# Shaping a minibinder against acylphosphatase

An arginine at the start of a helix, just past a short glycine-rich loop, is the landmark of this site on an acylphosphatase from Spirochaetaceae. The same helix presents a tyrosine, a serine and more arginines, and a pair of prolines lies alongside.

Target sequence: MNGDATTHEAFEAVVRGRVQGVGFRYSTRRVALRQGLVGWVMNNSDGSVQVYAEGPPEALQKLESFLREGPPAGVVTACSIVSRPLPAGRFTTFSIRHG

Starting binder, 82 residues: GNLRYRLIVNLSRYPDKLIPAVFKHIQQFFEVLGLVAEATLDGKIATVDVEVKSEKEGKEVSHFLADDYAVKIKLEFIEELN

Structure prediction before any mutation:
């Protein structure tokens, strides 16, 4: 197992409310890229937005703050976050998944 | 050279009070993608002229914007750039 000299963590989030069709996925990607995070964001069929992110804890905290606030046209009513084990080397960027 | 496309974005699904904020967010969408774009808002219609490297990129950007904002977009080719 390669040790990472930089502390990286991962989380998965599910965001509920008026969060689809309001630019949430692209706003999430914008914040994630500015913070140097990797992972993905997608719309779930149940109307929620799901996010997976890996990176430094401070960067993850900034992404979490955005997810709880949401973009201007959105209304976030719930944001559930679960820490995830960090899988090595699977992601090189932050992407939007469709479908 | 690059191509210039026009996206005619119908924002009528949004309440009037939200349209300025949605328009600003759409402008930022192009910034995140690193695209040169000029946008204007007239009532509920946003017109965005964007420089892209190919027709494929123009179609992809239009599709992603329409999907993520749940809006109708008409895509028009304007000109090839020098």
């Amino acid at each position: 197992m390669n040790g990472d000299a930089t502390t990286h963590e991962a989380f998965e989030a599910v965001v509920r409310g008026r969060v689809q069709g309001v630019g949430f996925r692209y706003s999430t990607r914008r914040v994630a890229l500015r913070q140097g995070l990797v992972g993905w964001v997608m719309n779930n069929s149940d109307g929620s937005v799901q996010v997976y992110a890996e990176g430094p804890p401070e960067a993850l905290q900034k992404l979490e703050s955005f997810l709880r606030e949401g973009p201007p046209a959105g209304v976030v009513t719930a944001c559930s976050i679960v820490s995830r084990p960090l899988p090595a080397g699977r992601f090189t960027t932050f992407s939007i998944r469709h479908g | 050279g690059n191509l210039r496309y026009r996206l005619i974005v119908n924002l009528s699904r949004y309440p009037d009070k939200l349209i300025p904020a949605v328009f600003k967010h759409i402008q930022q969408f192009f910034e995140v993608l690193g695209l040169v774009a000029e946008a204007t808002l007239d009532g509920k219609i946003a017109t965005v002229d964007v420089e892209v490297k190919s027709e494929k990129e123009g179609k992809e950007v239009s599709h992603f914007l329409a999907d993520d904002y749940a809006v109708k977009i008409k895509l028009e080719f304007i000109e090839e750039l020098n």

All structures and effects on binding here are a prediction model's presumably reasonable guesses, and none is measured. Each candidate mutates the best binder so far, called the baseline.

## 1. L18→A and F64→M

L18, in the binder's first helix, grazes target R18 and P72, while F64, in its second, rests against target Y26 and H98. The double change is predicted to hurt binding, so it is dropped. The candidate has no reliable pose. Lost aromatic packing may contribute, but the two mutations cannot be separated.

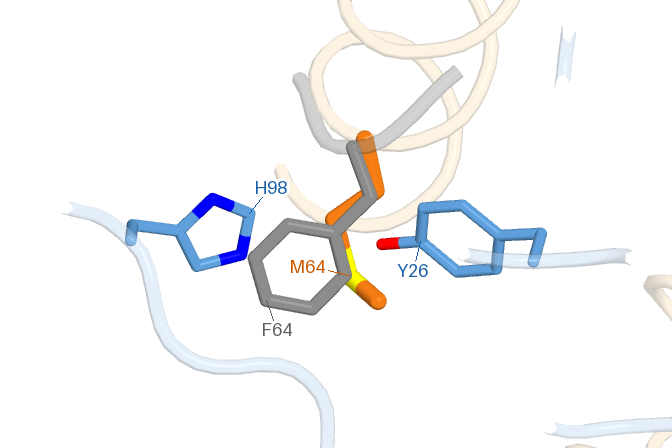
F64→M beside target Y26 and H98, with the old side chain gray, the new one orange and target residues blue. In every panel, a dashed line is a polar contact in that particular model; the description keeps to bonds found in a majority of the models.

## 2. Y14→N and Y69→F

Binder loop residue Y14 hydrogen-bonds to the backbone of target G21, and Y69, in the second helix, lies against target V22 and G23. With these mutations, the binder is expected to bind less strongly, and the baseline stands. Its placement becomes uncertain, perhaps because both tyrosine contacts with the glycine-rich loop are altered at once.

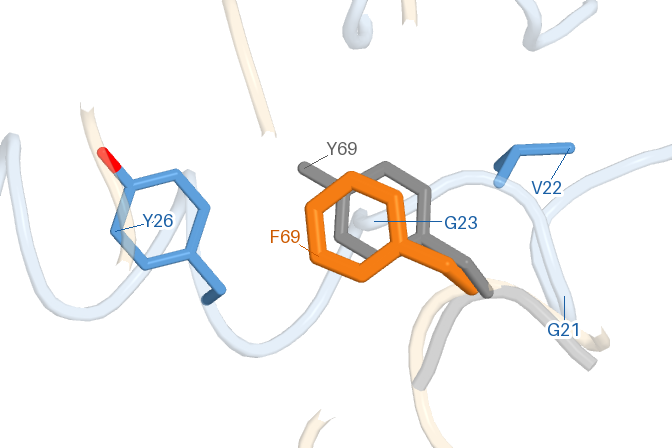
Y69→F with target G21, V22, G23 and Y26.

## 3. D68→Y and Y69→T

D68, in the second helix, forms a salt bridge with target R25 and hydrogen-bonds to the backbone of V22, G23 and Y26. Its neighbor Y69 covers target V22 and G23. What this pair does in the model is reduce binding, so neither is kept. No convincing pose emerges, plausibly because the acid and the adjacent packing ring are both gone.

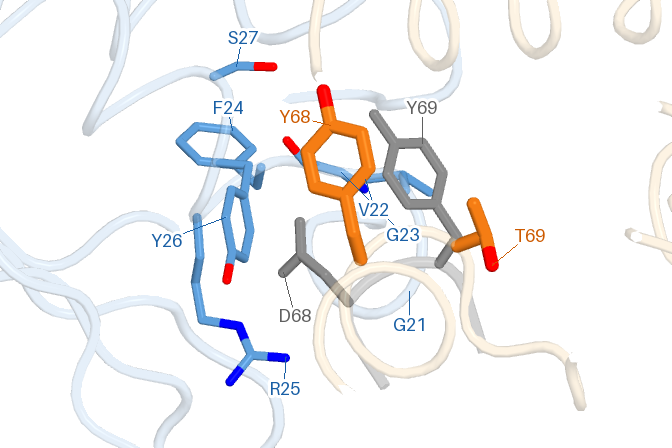
D68→Y and Y69→T laid onto the earlier design's pose, with target G21 through S27.

## 4. D67→N

D67, also in the second helix, makes its own salt bridge with target R25. The D67→N change hurts predicted binding and is discarded. The binder can no longer be placed with confidence. Asparagine is about the size of aspartate but neutral, which suggests that the charge matters here.

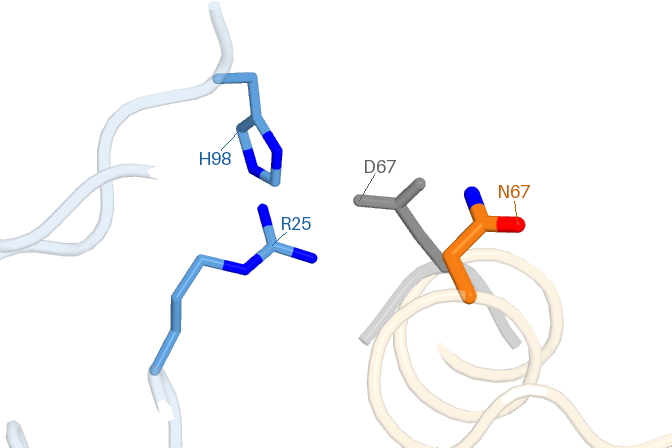
D67→N near target R25 and H98.

## 5. H25→N and D67→E

Binder H25, in the first helix, hydrogen-bonds to target S27 and sits against G23, P71 and P72. Binder D67 pairs with target R25. Mutated at both positions, the binder is predicted to bind more strongly, and it becomes the baseline.

N25 keeps the S27 bond and the P72 contact, E67 only brushes target R25 and H98, and binder D68 gains a hydrogen bond to the R25 backbone. The smaller residue at 25 may let the binder settle more snugly, though either mutation could be responsible.

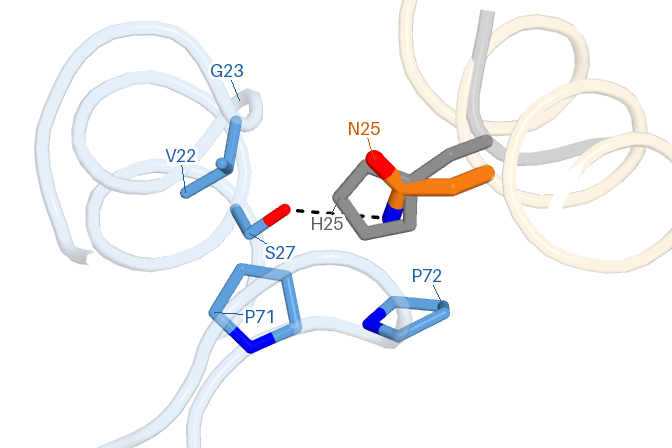
H25→N among target V22, G23, S27, P71 and P72.

## 6. Q28→E

Q28, in the first helix, leans on target R30. What Q28→E does, basically, is boost predicted binding by a wide margin, and it is carried forward. Glutamate preserves the packing and adds a salt bridge to R30. The shape hardly changes, so charge pairing is the likely benefit in this particular baseline.

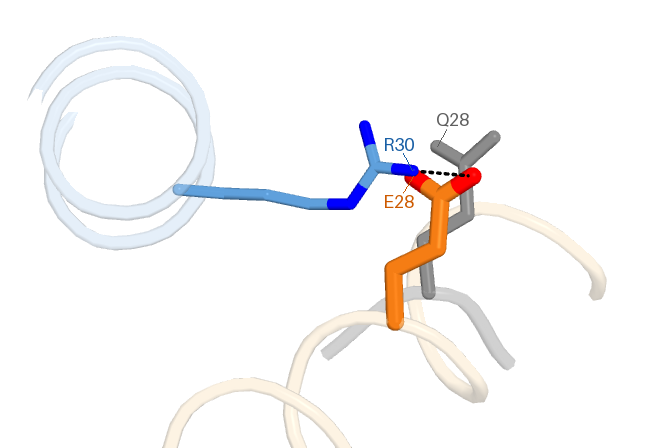
Q28→E beside target R30.

## 7. F64→W and E67→L

F64 contacts target Y26 and H98, and in the current baseline E67 bridges to target R25 and hydrogen-bonds to H98. The change hurts computed binding badly and is not kept.

W64 retains only H98, and L67 just skims target G21 and R25. A salt bridge from binder E31 to target R30 also disappears, as does D68's bond to the R25 backbone. Added bulk and lost charge together seem to disturb the wider interface.

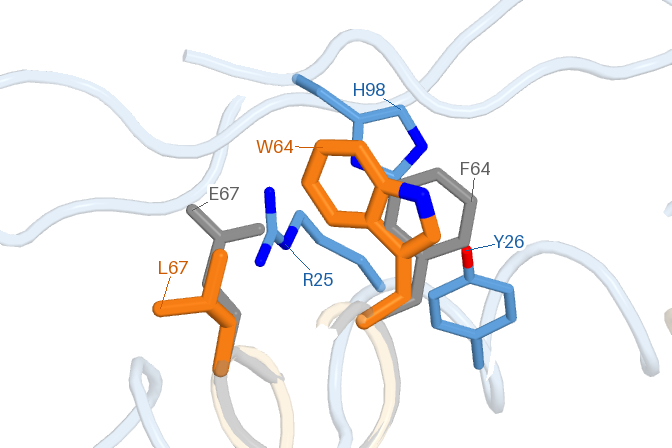
F64→W and E67→L with target R25, Y26 and H98.

## 8. L18→Y and L33→F

In the first helix, L18 lightly touches target P72 and A73, and binder L33 rests on target Y26. With both made aromatic, the binder is expected to bind less strongly, so the leucines stay. Y18 remains marginal, near target R18 and P72, while F33 still meets Y26 and binder V32 joins it there. These contacts do not explain the decline.

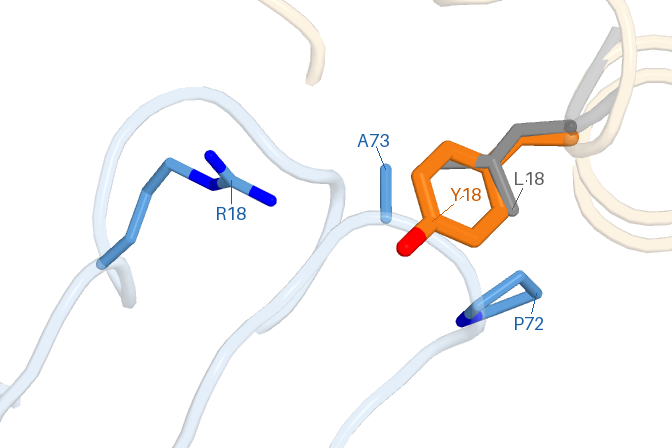
L18→Y near target R18, P72 and A73.

## 9. D68→Y

D68 now hydrogen-bonds to the target backbone at V22, G23, R25 and Y26, besides pairing with the R25 side chain. What tyrosine does here is sharply reduce modelled binding, and it is rejected. There is no dependable pose. The start of a helix exposes backbone NH groups that welcome a carboxylate, and a bulky neutral ring is probably a poor substitute.

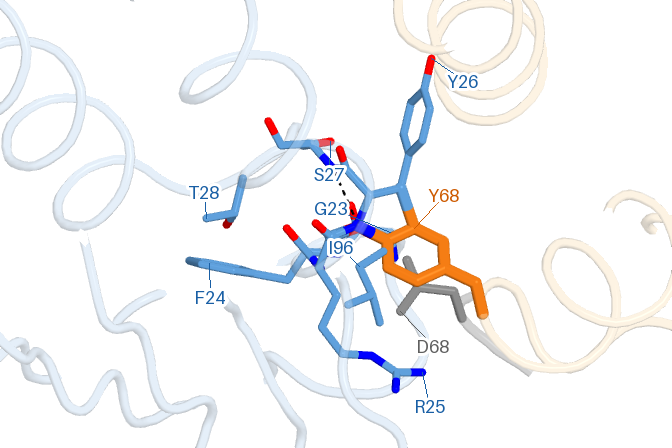
D68→Y with target G23 through T28 and I96.

## 10. A21→S and E28→Q

A21, in the first helix, sits against target P72, and E28 pairs with target R30. This change is predicted to hurt binding severely, leaving the baseline in place. The model finds no trustworthy arrangement. A hydroxyl enters a nonpolar contact just as a charge is removed, and either or both could account for the loss.

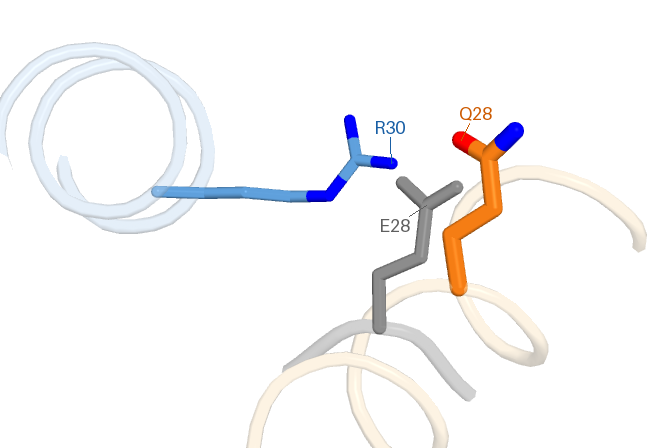
E28→Q beside target R30.

## 11. F64→D and D68→E

F64 lies against target Y26 and H98, while D68 grips the junction of the target's loop and helix. With these mutations, the binder is predicted to bind more strongly, and both enter the baseline.

D64 makes only glancing contact with Y26. E68 keeps the aspartate's interactions and adds a hydrogen bond to the backbone of target F24. Its longer reach may cap the helix better, and another acid may suit this arginine-rich surface, but neither mutation is tested alone.

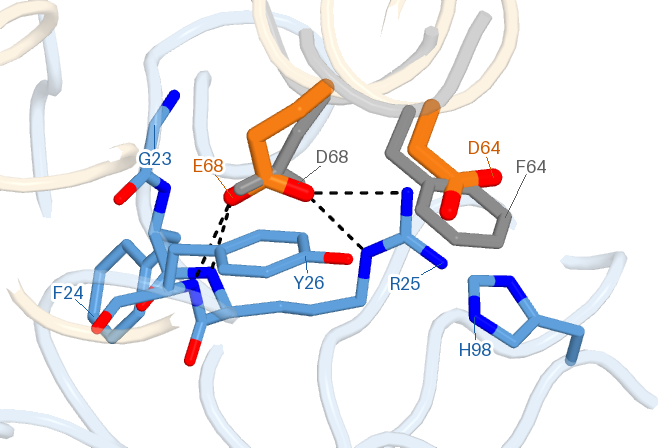
D68→E and F64→D with target G23, F24, R25, Y26 and H98.

## 12. L65→V and E67→D

L65, in the second helix, has no consistent target contact, whereas E67 pairs with target R25. What shortening both does is reduce predicted binding, so the baseline holds. V65 stays off the interface and D67 keeps the salt bridge, but binder E31 loses target R30. A shift in the binder's seating could follow from either the shorter acid or valine's weaker preference for helices.

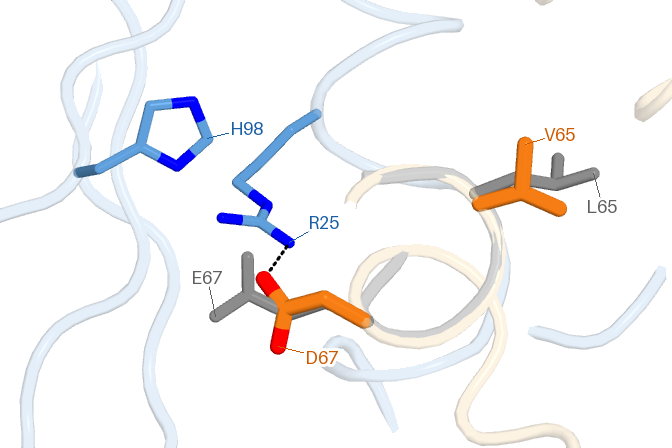
E67→D and L65→V with target R25 and H98.

## 13. V32→W

V32, in the first helix, nestles against target R29 and R30. The V32→W change greatly hurts modelled binding and is dropped. Tryptophan reaches target R30, L33 and R34, while binder E31 loses its bridge to R30. The large ring probably crowds the facing helices out of register, despite the new surface it touches.

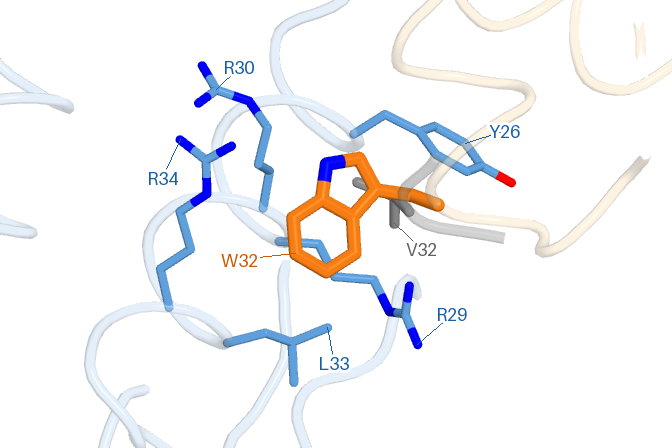
V32→W among target Y26, R29, R30, L33 and R34.

## 14. E28→Q

E28 still packs and pairs with target R30. With glutamine restored, the binder is expected to bind about as strongly, and the baseline keeps E28.

Q28 holds the packing without the salt bridge. Given the large gain in candidate 6, the value of this charge seems to depend on context. The mutations at 64 and 68 may have made it dispensable, though the contacts do not show how.

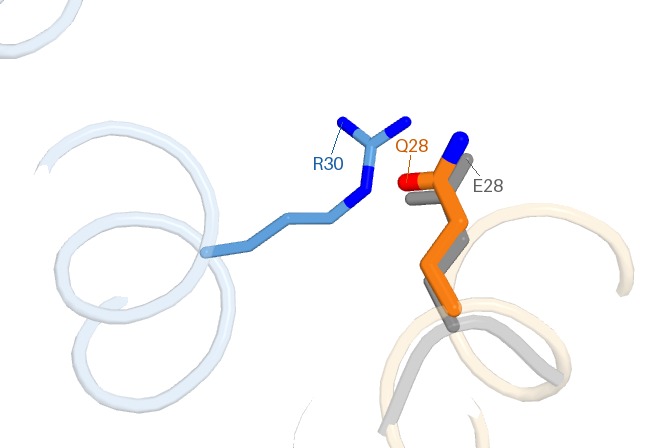
E28→Q next to target R30.

## 15. E68→F

E68 hydrogen-bonds along the target backbone from V22 to Y26 and bridges to R25. What E68→F does is reduce predicted binding drastically, so glutamate stays. The candidate has no well-defined pose. Like tyrosine earlier, phenylalanine presumably fails because a ring cannot replace a carboxylate between backbone amides and an arginine.

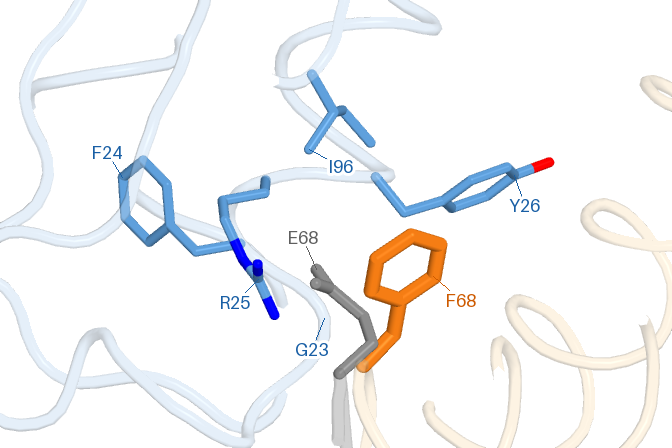
E68→F with target G23, F24, R25, Y26 and I96.

## 16. E28→Q and E68→L

E28 engages target R30, and E68 engages target R25 and the surrounding backbone. The combined change hurts computed binding heavily and is discarded. Again the placement is unresolved. Since E28→Q alone makes little difference in this baseline, E68→L is the likely cause, suggesting that even a smaller nonpolar side chain cannot stand in for the acid.

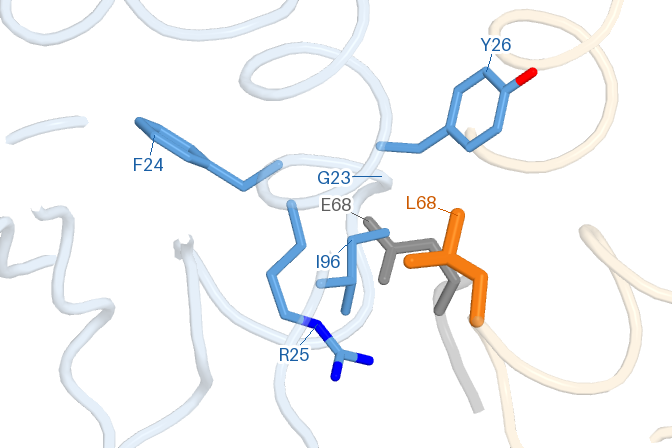
E68→L with target G23, F24, R25, Y26 and I96.

## 17. N25→Y

Binder N25 hydrogen-bonds to target S27. With tyrosine there, the binder is predicted to bind far less strongly, and asparagine is retained. Y25 presses against target S27, P71 and P72 but loses the hydrogen bond. Histidine and asparagine both make that bond, so tyrosine is probably too long to position its polar group for it.

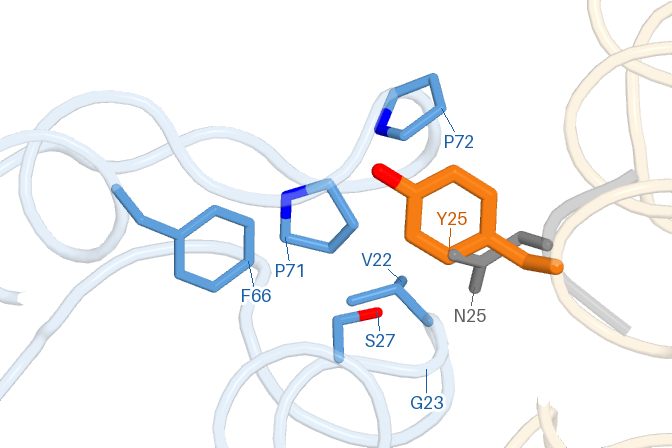
N25→Y among target V22, G23, S27, F66, P71 and P72.

## 18. F29→M and D64→S

F29, in the first helix, rests on target Y26, which D64 only grazes. What these mutations do, basically, is leave predicted binding as it was, and the baseline is unchanged. M29 still covers Y26, and S64 remains peripheral. Methionine apparently supplies enough nonpolar surface, and the charge at 64 looks inessential, although opposing effects could cancel.

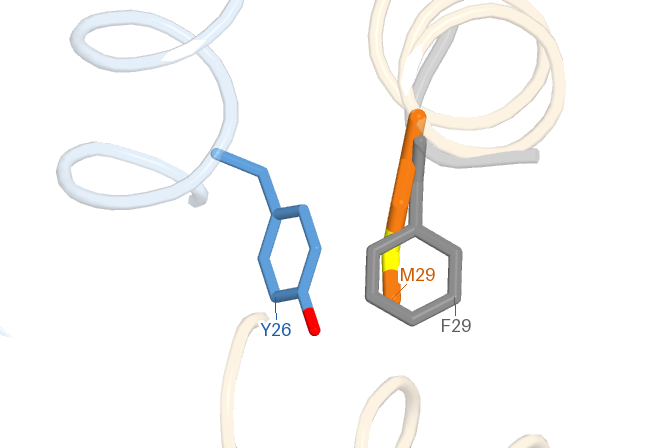
F29→M against target Y26.

## 19. E31→D

E31, in the first helix, forms a salt bridge with target R30. The E31→D change is roughly neutral for modelled binding and is not adopted. The shorter D31 makes no lasting target contact, perhaps at little cost because E28 also serves R30. Losing this bridge is therefore unlikely to explain candidates 7, 12 and 13 by itself.

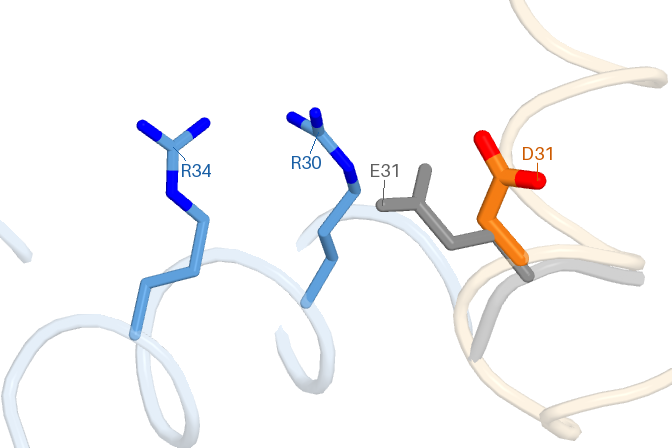
E31→D near target R30 and R34.

## What this target wants from a binder

The best design is candidate 11, which carries H25→N, Q28→E, F64→D, D67→E and D68→E. It has a confidently modelled interface and is predicted to bind far better than the starting binder.

Final sequence: GNLRYRLIVNLSRYPDKLIPAVFKNIQEFFEVLGLVAEATLDGKIATVDVEVKSEKEGKEVSHDLAEEYAVKIKLEFIEELN

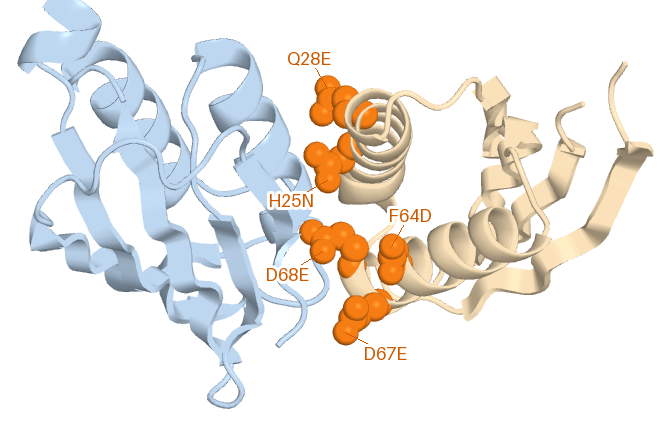
The final complex, with the target pale blue, the binder pale orange and side chains that differ from the start as orange spheres.

Above all, the predictions favor an acid at binder position 68, where it meets target R25 and the exposed backbone at the start of the helix. Aspartate and glutamate both serve, while every aromatic or aliphatic replacement tried fares worse. They also favor an acid at 67, facing R25, and glutamate at 28, facing target R30, although that benefit is large in one baseline and negligible in another.

Around these charges, the favored binder has a compact hydrogen-bonding residue at 25 for target S27, a modest nonpolar residue at 32, and hydrophobic side chains at 29 and 33 against target Y26. It retains R13, Y14 and Y69 along the glycine-rich loop and A21 against target P72, though their individual contributions are untested. Positions 31 and 64 appear to tolerate small polar residues. The predictions argue against removing the acids near target R25 and against putting large aromatic rings at binder positions 25 or 32, even when those rings reach more of the target.